# Substitutions in a minibinder against a PilZ domain-containing protein

The target is a PilZ domain-containing protein from unclassified Acidobacteriota.

Target sequence: MPEPNRRSSERRRVPRIKVDFPVTVNWGRKQYKWRAEEFSEYGILLVAPQKELVGQEISIQLTLEPPDTPLALQGMVVYSIAAGLGVRFKNVSPQQQAILTHYVQERGIGIAKPSSTKGKQPSA

Starting binder: SKELKEFERILKEFKKLKSERYGKFLENAEKFLKMIKENNTPEKREQARTFLKYLRYYYERAKRAQEQ

Computed backbone of the complex, before any changes:
Amino acid sequence: MPEPNRRSSERRRVPRIKVDFPVTVNWGRKQYKWRAEEFSEYGILLVAPQKELVGQEISIQLTLEPPDTPLALQGMVVYSIAAGLGVRFKNVSPQQQAILTHYVQERGIGIAKPSSTKGKQPSA
Amino acid sequence: SKELKEFERILKEFKKLKSERYGKFLENAEKFLKMIKENNTPEKREQARTFLKYLRYYYERAKRAQEQ
């Protein structure tokens, strides 16, 4: 049972957007090519079967829309669900934060229209 | 140096657009520029080259949004 920080209650409202782009993950000497399914300024959900990564630190490289410049991030794999691996970013620099926050904000505004999914509710 | 001049030039022009959508992004860009000027290492110059590509891309998008 994960224990959220008490101050994190204000951050539970951070928008998460649905995405579908390739992600390169490095763990030790292994490299994986997976796809992102959800994305926020604090983390990413990777479509990946590798449950043994939970608790491990990984390197993440993703390429957002033009300018096609890879963004290299560090993260901790914090959980595994049927859809994939939940990763929380670590040590995000100010220039990376600027890019992440803006990307999510822009996509969240454009995807704010409700999708009529059939009552399936992922845990928040 | 060349990257810093370009960074400053685009940032100045971007701010003239007075785009509310990019306000927070531009605040963070200014902080990064100040950090580079205070400690101009090769690593920070490489980070600036990478960031400049995003800065230029967002500036062009903001300009087009105002023209349409």

All structures and outcomes here are computed, and none comes from a binding measurement.

## Round 1: T to Y at position 50, Y to L at 54, R to K at 61

On the binder's third helix, T50 touches target T69, and R61 forms salt bridges with target E65 and E106. Y54 contacts target P67, T69 and I99 and hydrogen-bonds to the T69 backbone. Predicted binding is far weaker, so the starting design remains the template for further substitutions. The variant has no reliable placement, leaving the cause open.

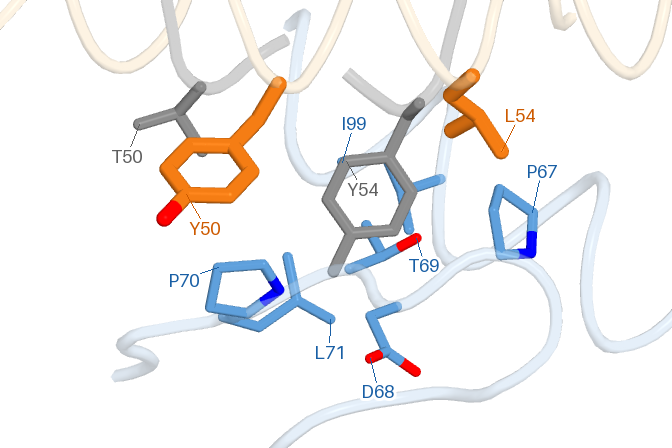
Y to L at 54 and T to Y at 50 near target P67, T69 and I99, with old side chains gray, new ones orange and target residues blue. The close-ups each come from a single predicted structure, whose polar contacts are dashed; the text counts only contacts that most of the models share.

## Round 2: T to S at position 50, Y to L at 57

Binder T50 meets target T69, while Y57 rests on target P66 and P67 and hydrogen-bonds to E65. The variant scores far below the template and cannot be placed with confidence. Aromatic rings stack well on proline, which leucine may fail to reproduce.

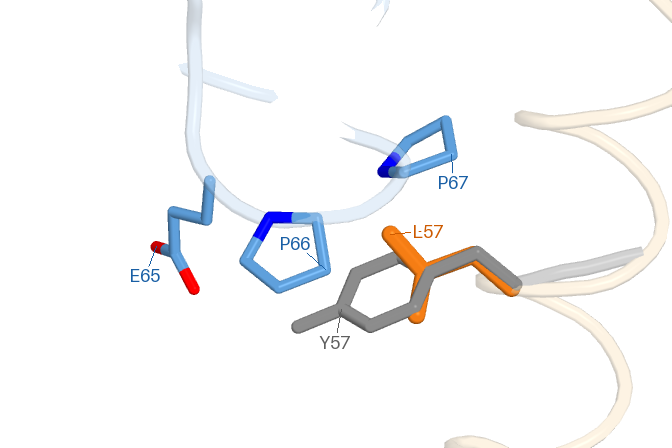
Y to L at 57, superimposed beside target E65, P66 and P67.

## Round 3: F to H at position 32, Q to L at 47, Y to V at 57

Binder F32, on the second helix, leans on target Q95, to which Q47 hydrogen-bonds. Y57 covers the target's E65–P67 loop. These substitutions are expected to hurt badly. No dependable pose emerges, and losing the Y57 ring is again one possible cause.

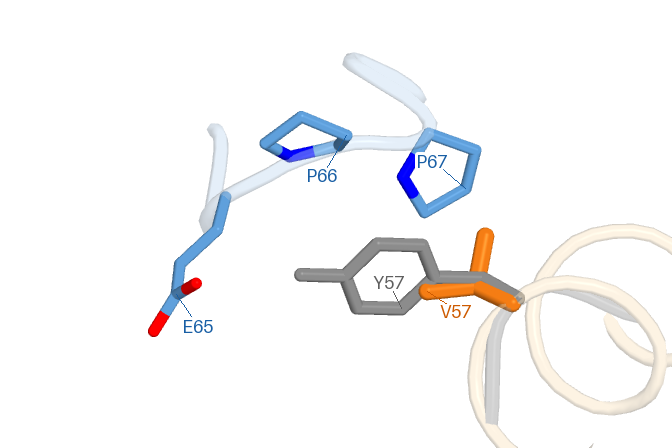
Y to V at 57, superimposed near target E65, P66 and P67.

## Round 4: N to P at position 28, F to H at 51, Y to D at 58

Binder N28 touches target A98, F51 lies against target Q95, A98 and I99, and Y58 meets target H102. The modelled interaction gets much weaker, and the pose is uncertain. Proline may disrupt the second helix, while the other substitutions make hydrophobic contacts polar.

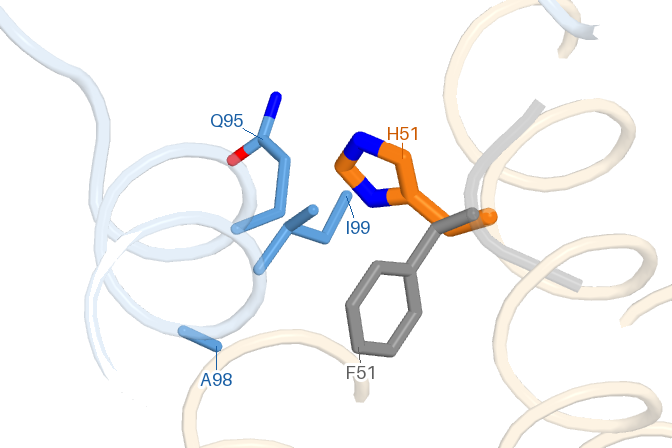
F to H at 51, superimposed against target Q95, A98 and I99.

## Round 5: M to E at position 35, Q to T at 47

Binder M35 contacts target P94, and Q47 hydrogen-bonds to target Q95. This pair scores above the template and replaces it. T47 sits against Q95, E35 has no consistent partner, and binder N28 gains a hydrogen bond to the P94 backbone. Binder F25 loses target H102, and Y54 loses target P67. The new bond may help, but neither substitution can be credited alone.

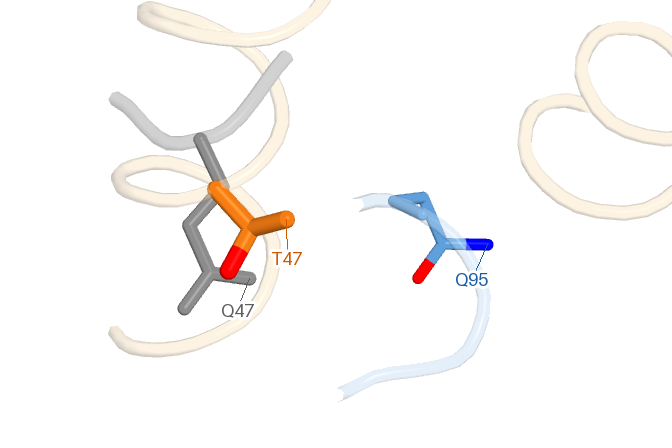
Q to T at 47 beside target Q95.

## Round 6: N to Y at position 28, K to I at 31, T to D at 47

Binder N28 bonds to the target P94 backbone and touches A98, K31 has no regular contact, and T47 meets target Q95. Predicted binding is weaker. Y28 reaches target Q97 and A98 without the backbone bond, D47 hydrogen-bonds to Q95, and I31 remains unengaged. These contacts do not clearly explain the decline.

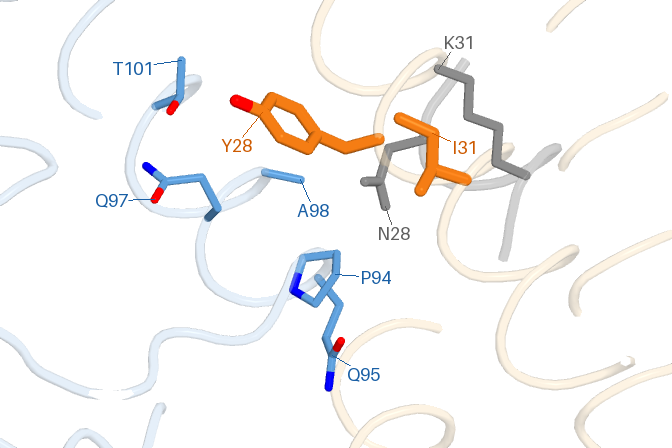
N to Y at 28 and K to I at 31 near target P94, Q97 and A98.

## Round 7: N to Y at position 28, R to K at 61

The template's N28 contacts target P94 and A98, and its R61 pairs with target E65 and E106. The variant is expected to be a weaker binder. Y28 touches P94, Q95 and A98 and hydrogen-bonds to Q95. K61 keeps only E106, and binder Y54 also loses E65. Lysine may span the target's acidic residues less well than arginine's broad guanidinium group.

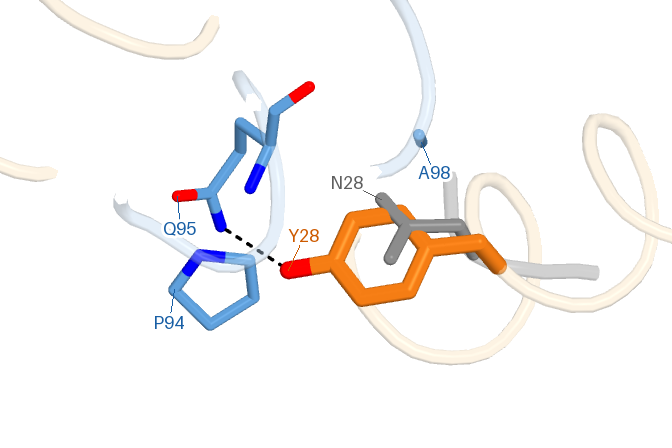
N to Y at 28 beside target P94, Q95 and A98.

## Round 8: Y to F at position 54, R to H at 61

Binder Y54 contacts target E65, T69 and I99 and bonds to the T69 backbone, while R61 bridges target E65 and E106. The result scores far below the template, with no trustworthy pose. Histidine is short and mostly uncharged, so it probably cannot sustain the salt bridges. The effect of removing the tyrosine hydroxyl is not isolated.

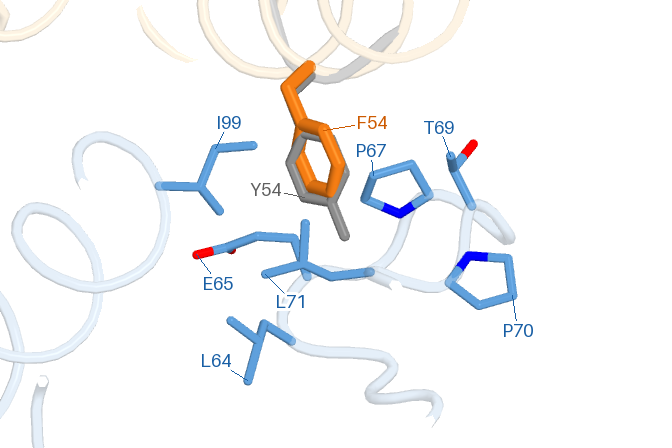
Y to F at 54, superimposed among target E65, T69 and I99.

## Round 9: N to H at position 28, F to Q at 51

Binder N28 meets target P94 and A98, and F51 rests on target Q95 and I99. Predicted binding is much weaker, and placement is unreliable. Polar glutamine is probably a poor partner for I99.

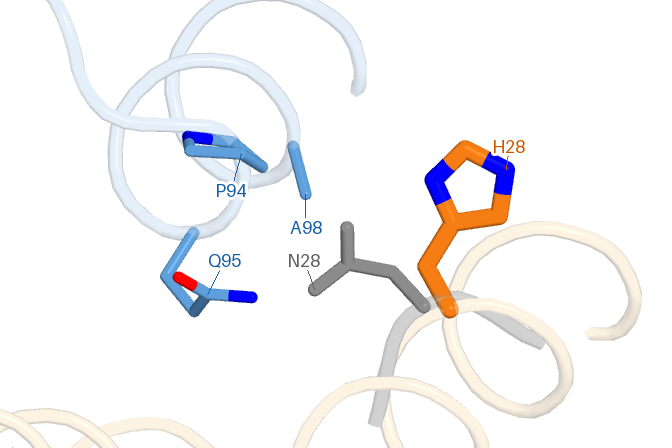
N to H at 28, superimposed near target P94, Q95 and A98.

## Round 10: F to M at position 25, F to W at 51, Y to Q at 57

Binder F25 touches target A98 and I99, F51 touches target Q95 and I99, and Y57 lies on target E65 and P66. The substitutions are expected to hurt greatly. Without a credible pose, crowding by tryptophan and loss of the rings at 25 and 57 remain only possibilities.

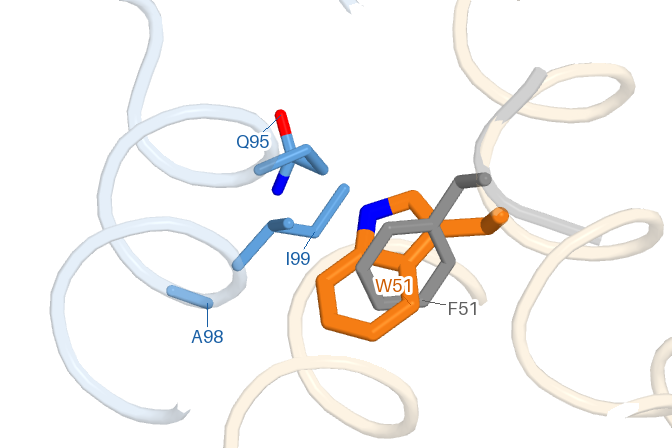
F to W at 51, superimposed against target Q95, A98 and I99.

## Round 11: R to S at position 21, F to L at 32

R21, in a binder loop, forms a salt bridge with target E106, and F32 contacts target Q95. The modelled interaction weakens sharply. S21 only grazes target H102, while L32 still meets Q95. Binder N28 loses its bond to target P94, and Y54 loses target E65. The missing salt bridge is a plausible contributor.

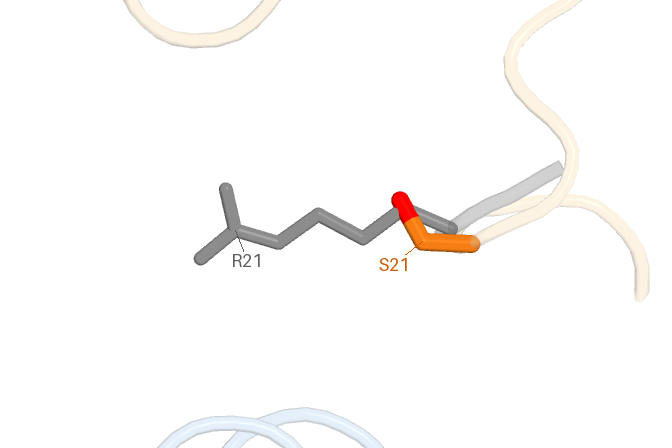
R to S at 21, with the two binders superimposed.

## Round 12: K to S at position 24, F to T at 32

Binder K24 brushes target Q105, and F32 leans on target Q95. The variant scores below the template. S24 finds no lasting contact, while T32 touches and hydrogen-bonds to Q95. Binder Y54 trades packing on target E65 and T69 for P67. The added bond may not repay the lost aromatic surface.

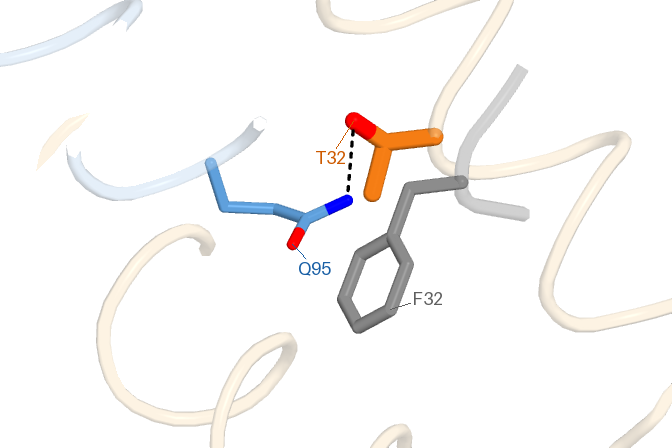
F to T at 32 beside target Q95.

## Round 13: N to Y at position 28, Y to V at 54

Binder N28 bonds to the target P94 backbone and touches A98. Y54 contacts target E65, T69 and I99, with a bond to the T69 backbone. Predicted binding is stronger, and this variant becomes the template.

The binder shifts, placing Y28 on target Q97 and A98, and V54 on target P67 and T69. Binder R21 gains a backbone hydrogen bond with target Q105, F25 regains target H102, and K31 reaches target P94. Binder Y57 and R61 lose target E65, and K53 leaves target T69. Since Y28 appeared in weaker predictions earlier, it may need the repositioning that compact valine could allow.

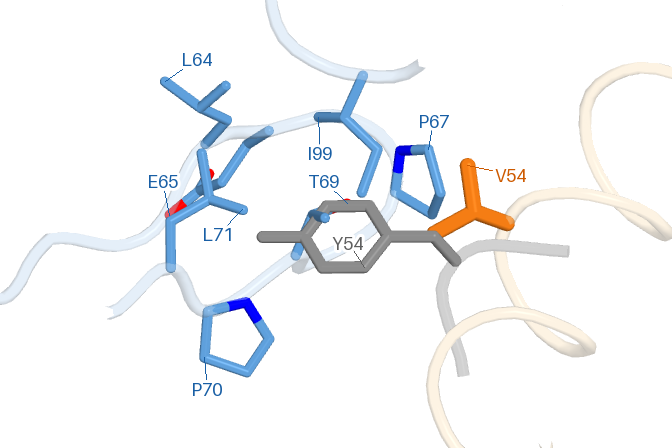
Y to V at 54 near target P67, T69 and I99.

## Round 14: E to D at position 3, T to I at 50

Neither binder E3, on the first helix, nor T50 consistently touches the target. The variant is expected to be a far weaker binder. D3 remains unengaged, and I50 skims target T69, P70 and I99. The pose moves: binder K53 gains target P67, but R21 loses its bond to target Q105, Y28 loses target Q97, and K31 loses target P94. Isoleucine's extra bulk may displace the binder.

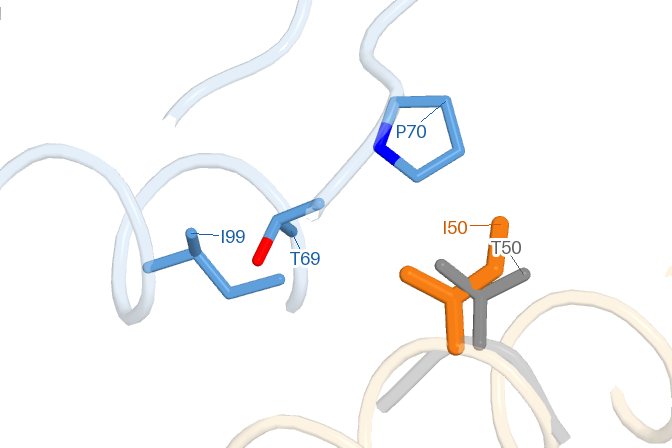
T to I at 50, superimposed near target T69, P70 and I99.

## Round 15: K to H at position 24, F to H at 25, F to Y at 32

Binder K24 contacts target T101, F25 covers target A98 and H102, and F32 meets target Q95. This combination scores far below the template and yields no convincing pose. More polar rings may suit the target helix less well than phenylalanine.

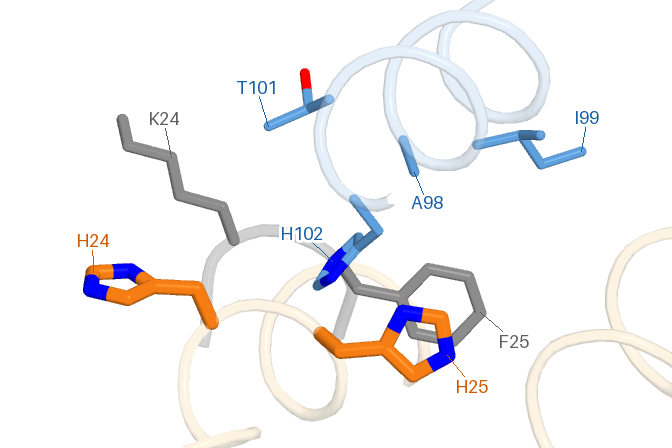
F to H at 25 and K to H at 24 near target A98, T101 and H102.

## Round 16: T to D at position 47, F to L at 51, E to K at 60

Binder T47 touches target Q95, F51 contacts target Q95, A98 and I99, and E60 has no regular partner. The modelled interaction gets stronger, giving a new template. D47 rests against Q95 and adds a backbone hydrogen bond, L51 keeps Q95 and I99, and K60 stays unengaged. Binder Y28 gains target T101, while V54 and Y58 lose target P67. Leucine may preserve hydrophobic packing with less bulk, though no substitution is isolated.

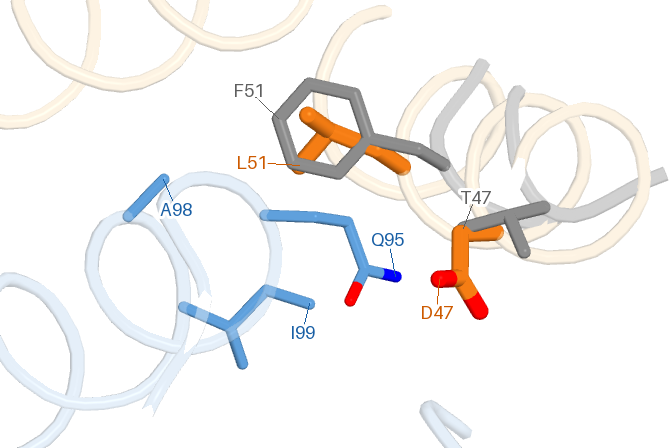
F to L at 51 and T to D at 47 beside target Q95, A98 and I99.

## Round 17: Y to W at position 28, D to Y at 47, T to N at 50

Binder Y28 lies across target Q97, A98 and T101, and D47 bonds to target Q95. T50 lightly touches target T69, P70, Q95 and I99. Predicted binding is far weaker. In a different pose, W28 meets target H102 and E106, Y47 hydrogen-bonds to H102 and touches Q105, and N50 meets A98. The larger side chains may not fit the earlier arrangement.

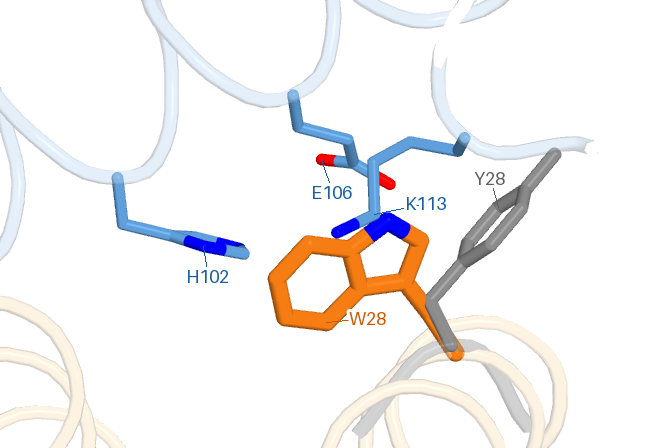
Y to W at 28, superimposed near target H102, E106 and K113.

## What the predictions favor

The best design comes from round 16. It scores far above the start, with a confidently modelled interface, and carries Y28, E35, D47, L51, V54 and K60.

Final binder: SKELKEFERILKEFKKLKSERYGKFLEYAEKFLKEIKENNTPEKREDARTLLKVLRYYYKRAKRAQEQ

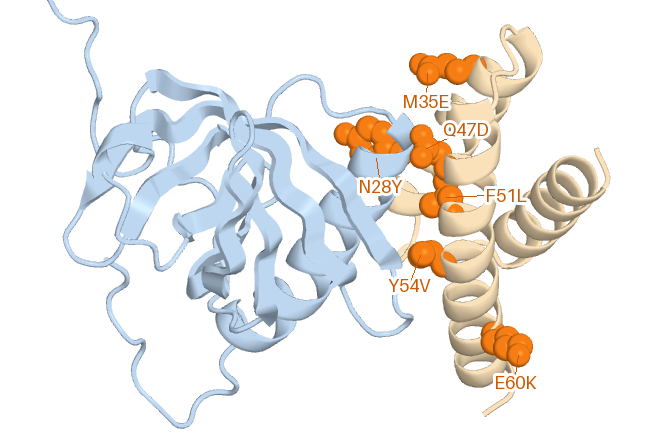
The final complex, with the target pale blue, the binder pale orange and substituted side chains as orange spheres.

Along the target's P94–E106 helix, the predictions favor broad aromatic coverage: binder Y22, F25 and Y58 at H102, Y28 across Q97, A98 and T101, and F32 at P94 and Q95. Binder L51 supplies a moderate hydrophobic side chain for target I99, D47 a short polar one beside target Q95, and R21 a positive charge for target E106. At the target's P66–T69 stretch, they favor the binder's Y57 ring on the prolines and compact V54 on T69, the latter tested only alongside Y28.

The predictions argue against polar or oversized residues at binder position 51, added bulk at 50, and replacing R21, F25, F32, Y57 or R61. Because substitutions came in groups, these cautions are inferences, and a residue's value may change when the pose shifts.